Side-chain swaps in a minibinder against a PRC-barrel protein

The target was a PRC-barrel domain-containing protein from a Solirubrobacterales bacterium.

Target sequence: MPFVERIEAWRGQDVLDAGGEKIGRLEEVYYDPSTQQPVLLSVKSGILGRQLALVPAERATVSRNYVRVPYTGEQVGHSQGFRAEDELTGEQVAAVGAVFGLGWPVNGPLHSASLIERQLIEAEEARRRAEELELEAGRRHEQAHDARRRAAAASEEAQAAERERDQAQAEAEEARRRAEAANEQPSQD

Starting binder sequence: MTLAEQMLAEAKREIAGLKTKKEMLKVLNRFVAKLQTDPKYAGFTLKEASNVVMAFEDAIEEKLRQ

Predicted structure:
Amino acid sequence: MPFVERIEAWRGQDVLDAGGEKIGRLEEVYYDPSTQQPVLLSVKSGILGRQLALVPAERATVSRNYVRVPYTGEQVGHSQGFRAEDELTGEQVAAVGAVFGLGWPVNGPLHSASLIERQLIEAEEARRRAEELELEAGRRHEQAHDARRRAAAASEEAQAAERERDQAQAEAEEARRRAEAANEQPSQD
Amino acid sequence: MTLAEQMLAEAKREIAGLKTKKEMLKVLNRFVAKLQTDPKYAGFTLKEASNVVMAFEDAIEEKLRQ
Repeated sequence: MPFVERIEAWRGQDVLDAGGEKIGRLEEVYYDPSTQQPVLLSVKSGILGRQLALVPAERATVSRNYVRVPYTGEQVGHSQGFRAEDELTGEQVAAVGAVFGLGWPVNGPLHSASLIERQLIEAEEARRRAEELELEAGRRHEQAHDARRRAAAASEEAQAAERERDQAQAEAEEARRRAEAANEQPSQD
Repeated sequence: MTLAEQMLAEAKREIAGLKTKKEMLKVLNRFVAKLQTDPKYAGFTLKEASNVVMAFEDAIEEKLRQ
């Protein structure tokens, strides 16, 4: 998450009811993916803490060491029985709205802040991996370029050596012809 | 003044004559209830409402040091 100012930064902090009494600890925040606004908070209470209450995020406030919601512990108690999930369905959201007497336009699934954060981390890792692969491809491109230059130089050198051999062969044949001509005309001269 | 500034000023006036933290916290709870239920404040964002609460808590702490 690029921002520390979101409610999920208060995970683990006390959640206080309308009267200032602790009702549990903040477990998670659920966002509407279309508006990117927080819609529901999950609050963990009880000794084992395996079930969560869902409460509307609207009108919640945060302070340095707690979250405060405008509901009583009794109201929150009517919204228990949920599990930690990455998404809440529209049916689950509507059920919570009914408990709190809310008619709201949110009909689609909500996404947990944890899911959003994991997705952002995964996207950044994928970007970093792609960058690494692009750099490696660039290094291999330079290696191939250098190898082609060396091969071209070697080919030219071989061609030069072949020309030198052809020249020497021609010179040897010419000398052989002169020697044969000299044997047919004895020196006396 | 902004609505947030007006609310904070009103809250500070209400605690000015109080002597105990318990009394001041009762005022705080009432003002938070206003933020939560009064249509006048329905336009507050999370950040705006939270800033008012924190500022009021700071005012209570300052008052108690006197």

However plausible they appear, the structures and binding effects below were computed, not measured.

(1) The first mutant carried E57D in binder helix 3, where the glutamate hydrogen-bonded to target S63 and Y66 and lay against the Y66 side chain. The variant was predicted to bind better than the starting design and became the reference. Aspartate kept these interactions, and binder N29 settled against target G19. The shorter side chain may have positioned the same carboxylate with less loss of freedom.

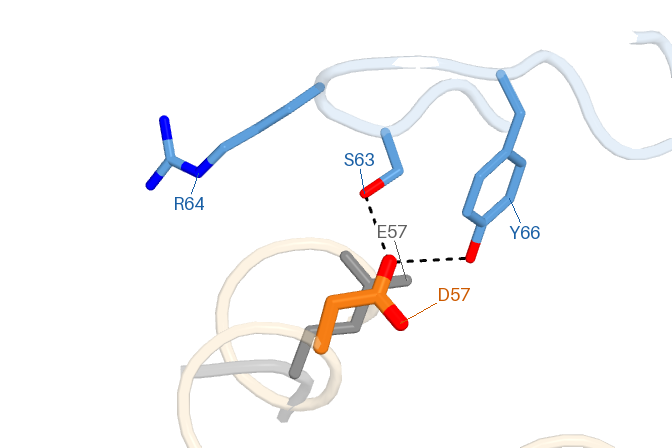
E57D near target S63, R64 and Y66, with the old side chain gray, the new one orange and target residues blue. The close-ups each come from a single predicted structure, whose polar contacts are dashed; some don't hold up in repeat predictions, and the text doesn't count them.

(2) N29D in helix 2 was paired with the reversal D57E. N29 had hydrogen-bonded to target R68 and the G19 backbone, and D57 to target S63 and Y66. The predicted consequence was weakened binding, and the reference stood. D29 formed a salt bridge with R68 but left G19, while E57 merely rested against S63. Restoring glutamate probably contributed, given the first mutant, but the effect of N29D was not isolated.

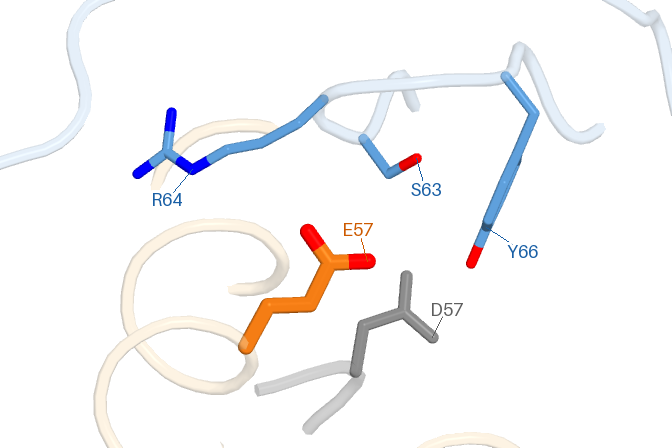
D57E near target S63, R64 and Y66.

(3) L28V and V32I were combined in helix 2, where L28 grazed target Y66 and R68 and V32 leaned on R68. The pair pushed predicted binding sharply upward, and both swaps entered the reference. V28 made no lasting target contact, I32 stayed against R68, and binder N29 and Q36 gained backbone-mediated hydrogen bonds with that arginine. The helix may have seated better around R68, although neither swap could be credited alone.

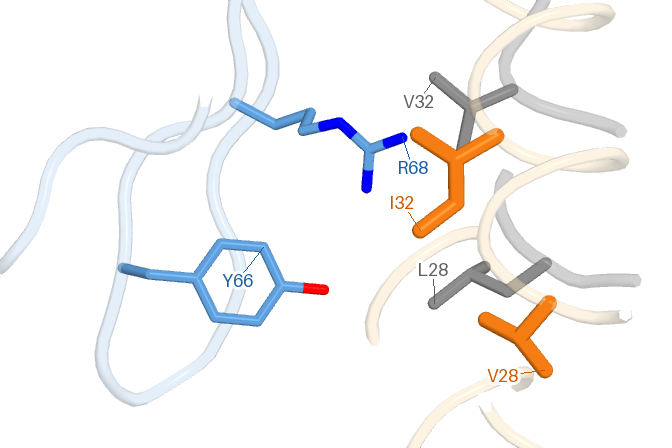
V32I and L28V near target Y66 and R68.

(4) M54K replaced a helix 3 methionine that lay across target V62, S63 and R64. The variant was expected to be far less able to bind and was discarded. It could not be placed reliably on the target. Lysine plausibly brought an unwelcome positive charge into a partly nonpolar contact beside R64.

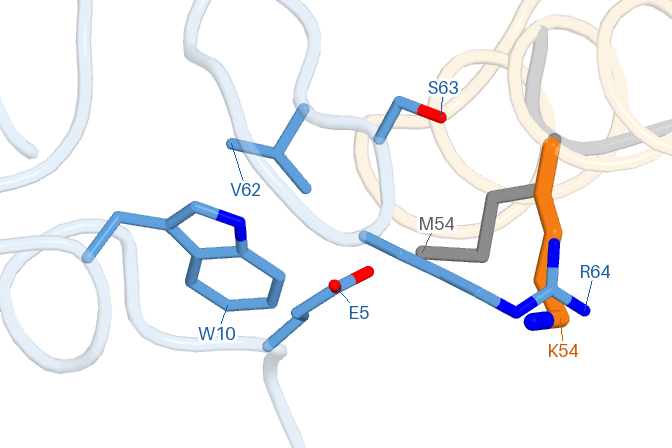
M54K laid onto the earlier design's pose, near target W10, V62, S63 and R64.

(5) D57F exchanged the aspartate bonded to target S63 and Y66 for an aromatic residue. The computed consequence was greatly weakened binding, so D57 stayed. No dependable binding arrangement emerged. Phenylalanine could not accept hydrogen bonds from the two hydroxyls and may also have been too bulky.

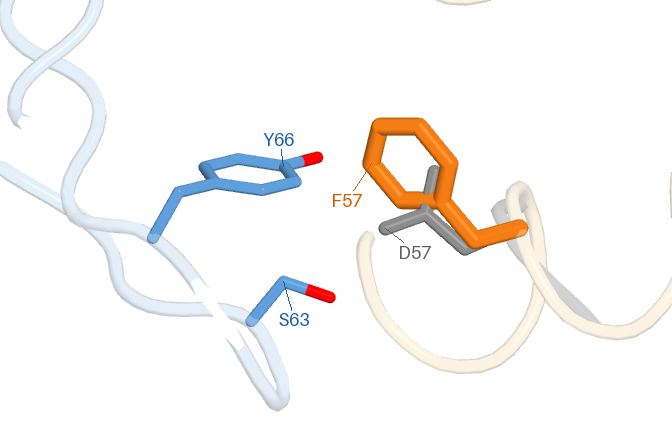
D57F laid onto the earlier design's pose, near target S63 and Y66.

(6) D38S, in the loop after helix 2, accompanied L46Q in helix 3. D38 had a backbone-mediated hydrogen bond with target R59, and L46 touched target E5 and I7. Together the swaps lowered predicted binding, and neither was kept. S38 lost its target contact, while Q46 stayed against I7 and bonded to the target A60 backbone. A polar amide may have suited I7 less well than leucine, but the loop swap could equally have been responsible.

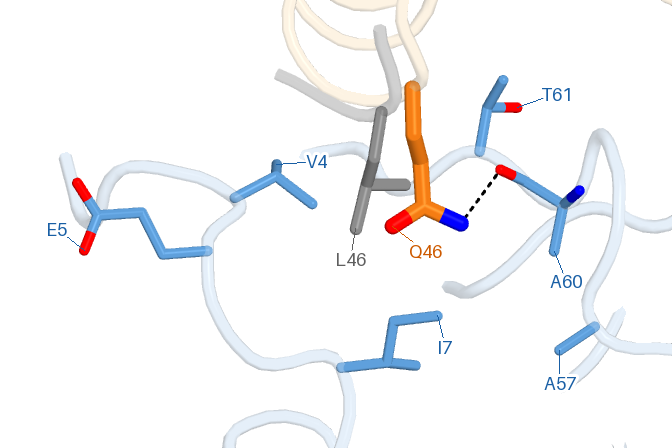
L46Q near target E5, I7, A60 and T61.

(7) Q36M in helix 2 was made with D58A in helix 3. Q36 had hydrogen-bonded to the backbone of target R59 and R68 and rested against R68 and P70, while D58 formed a salt bridge with target R64. The mutant was predicted to be much less able to bind and was set aside. The binder shifted, M36 lay along target R68, V69 and P70, and A58 lost touch with the target. Nonpolar contact apparently did not compensate for removing polar anchors from both helices, though their separate importance was unresolved.

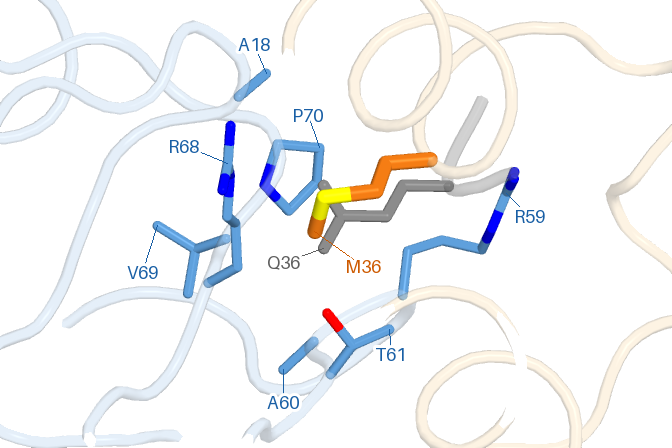
Q36M near target R59, R68, V69 and P70.

(8) D57M put a flexible, nonpolar side chain in place of the aspartate that engaged target S63 and Y66. The modelled consequence was a steep loss of binding, and the reference was unchanged. The position of the binder became uncertain. Since methionine is slimmer than phenylalanine, loss of the carboxylate seemed a likelier shared cause than ring bulk.

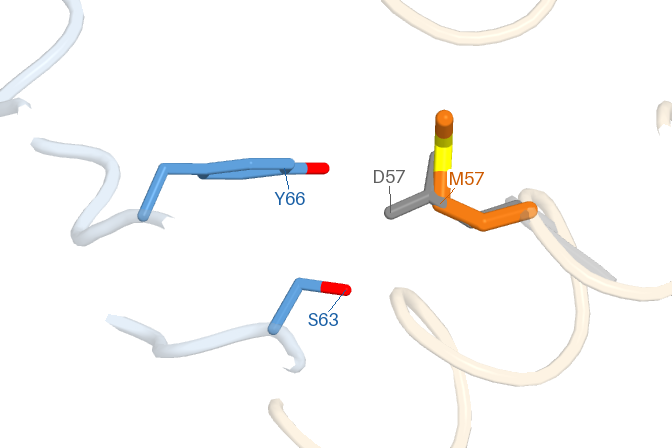
D57M laid onto the earlier design's pose, near target S63 and Y66.

(9) D57N turned the carboxylate facing target S63 and Y66 into an amide of similar size. This drove predicted binding far downward, and aspartate was retained. Again no credible pose was found. Shape and polarity alone seemed insufficient, suggesting a need for negative charge or for two accepting oxygens.

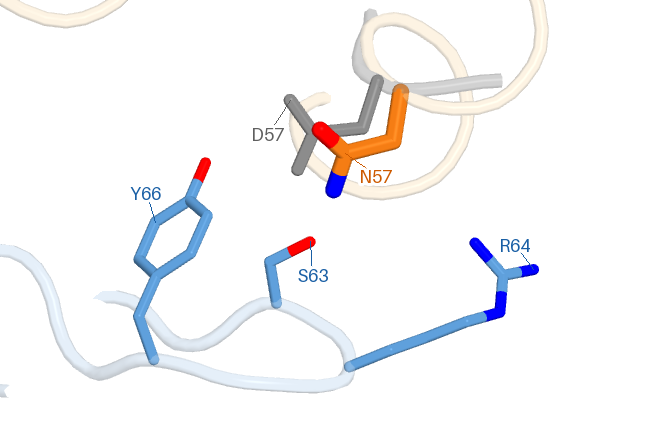
D57N laid onto the earlier design's pose, near target S63, R64 and Y66.

(10) T37N altered a helix 2 threonine that only brushed target R59 and P70. The variant was expected to bind less well and was dropped. N37 grazed P70 alone, and backbone-mediated bonding with R59 passed from binder D38 to Y41 and A42. The loop may have rearranged, but these contacts did not clearly explain the decline.

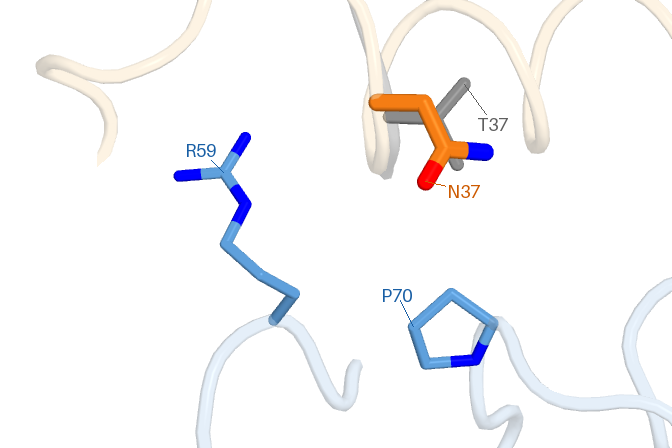
T37N near target R59 and P70.

(11) L35G in helix 2 was combined with D38I in the loop. Both original residues had backbone-mediated hydrogen bonds with target R59. The predicted consequence was much weaker binding, and the reference stood. Neither new residue held the target, and binder Q36 lost its hold on R68, although binder K22, K26 and N29 gained contacts around target A18, G19 and E21. Glycine might have loosened the helix, or isoleucine might have distorted the loop.

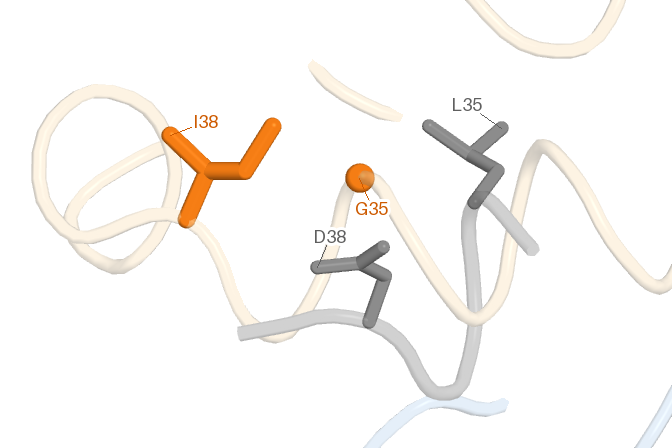
L35G and D38I, with no target residue close enough to be drawn.

(12) L46Y replaced the helix 3 leucine that touched target E5 and I7. The swap raised predicted binding and was carried into the reference. Tyrosine reached target V4, I7, T61 and V62 and hydrogen-bonded to the E5 backbone, although binder D38 lost its bond with R59. The ring probably covered this largely nonpolar patch more fully while adding a polar attachment.

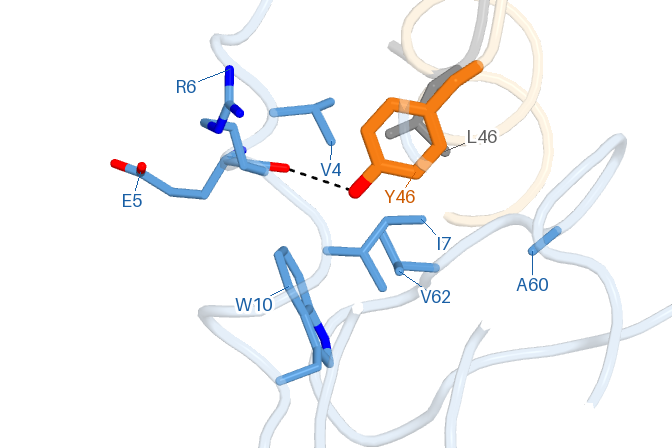
L46Y near target V4, E5, I7 and V62.

(13) Y46A removed the ring that spanned target V4, I7, T61 and V62 and the group bonded to the E5 backbone. The variant was predicted to be far less able to bind, so tyrosine remained. A46 made no persistent contact, binder K47 and S50 left target V4, and binder Q36 lost a hydrogen bond to target T61. A large side chain here appeared both to fill the patch and to steady its neighbours.

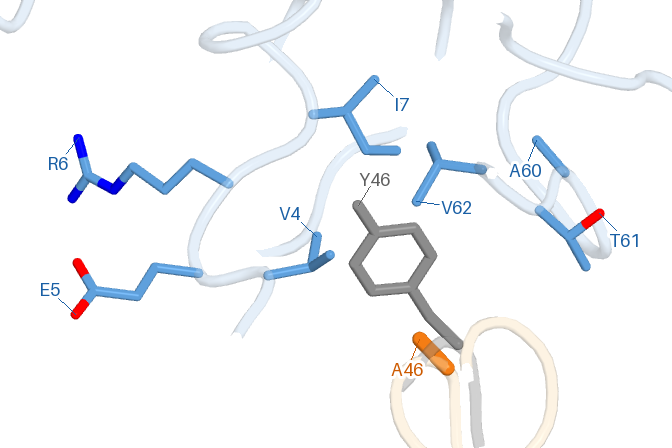
Y46A near target V4, I7, T61 and V62.

(14) F44V in the loop was paired with A49P in helix 3. F44 had a backbone-mediated bond with target R59, and A49 made only glancing contact with target T61. The computed consequence was severely weakened binding, and both swaps were rejected. V44 lost contact, P49 still skimmed T61, and binder Y46 came away from target T61 and V62. Proline may have distorted the helix, although losing the phenylalanine could also have unsettled the loop.

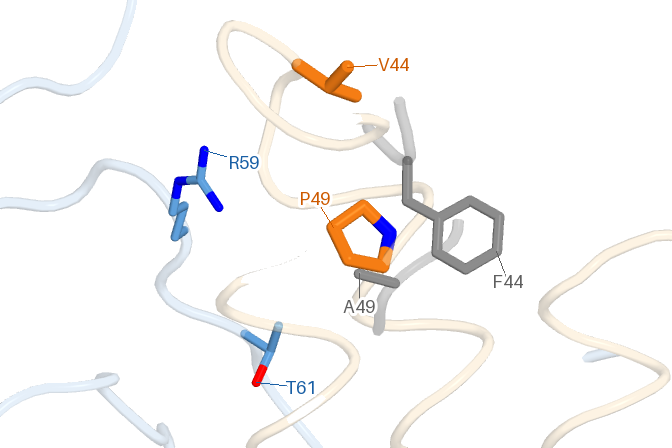
A49P and F44V near target R59 and T61.

(15) Y41E in the loop accompanied N51W in helix 3. Y41 had a backbone-mediated bond with target R59, and N51 touched target M1. The pair pushed predicted binding strongly downward and was not adopted. W51 covered target M1 and P2, but E41 made no stable contact, and binder N29 and Q36 each lost an interaction with target R68. Either an altered loop or the added bulk could have disturbed the seating of helix 2.

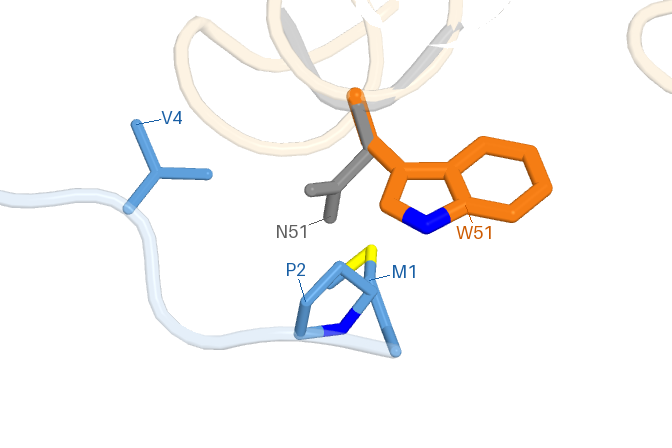
N51W near target M1, P2 and V4.

(16) M54F replaced the methionine resting against target V62 and S63. The variant was expected to be less able to bind, and methionine was kept. Phenylalanine retained those contacts and also reached target P2, W10 and R64, so contact area did not explain the result. A rigid ring may have fitted less comfortably than a flexible chain, while being better tolerated than the charge of lysine.

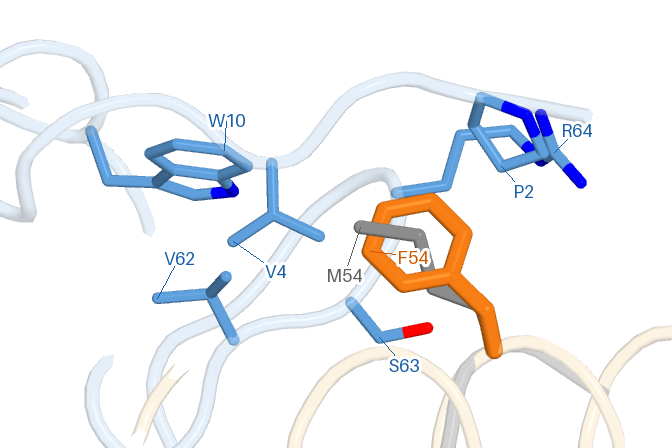
M54F near target P2, W10, V62, S63 and R64.

The best design overall was the twelfth mutant, which carried L28V, V32I, L46Y and E57D. It was predicted to bind far better than the starting design, with a confidently modelled interface.

Final binder sequence: MTLAEQMLAEAKREIAGLKTKKEMLKVVNRFIAKLQTDPKYAGFTYKEASNVVMAFDDAIEEKLRQ

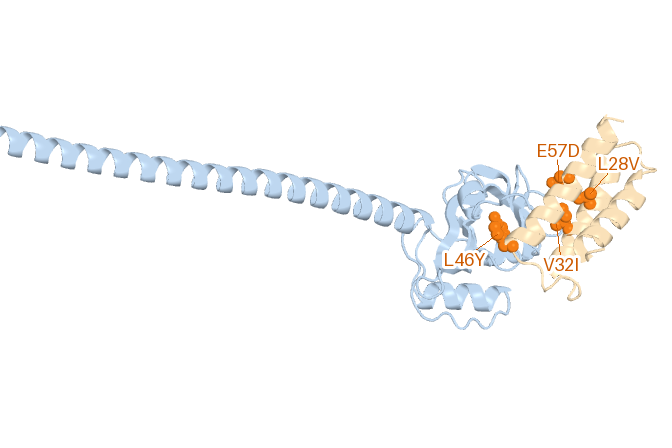
The whole final complex, with the target pale blue, the binder pale orange and the side chains that differ from the start shown as orange spheres.

For this target, the predictions favored a short carboxylate at binder position 57, facing target S63 and Y66. They favored tyrosine at 46, covering target V4, I7, T61 and V62, and a flexible, nonpolar methionine at 54 against target V62 and S63. On helix 2, they favored V28 and I32 as a pair, with N29, I32 and Q36 gathered around target R68. The preferred design also kept the salt bridge from binder D58 to target R64 and the backbone-mediated bonds from the binder loop to target R59, although these features and the amides at 29 and 36 were changed only in combined swaps. The predictions argued against uncharged residues at binder position 57, lysine or phenylalanine at 54, alanine at 46 and asparagine at 37. Less directly, they discouraged glycine or proline within the contacting helices and replacement of the loop residues D38, Y41 and F44.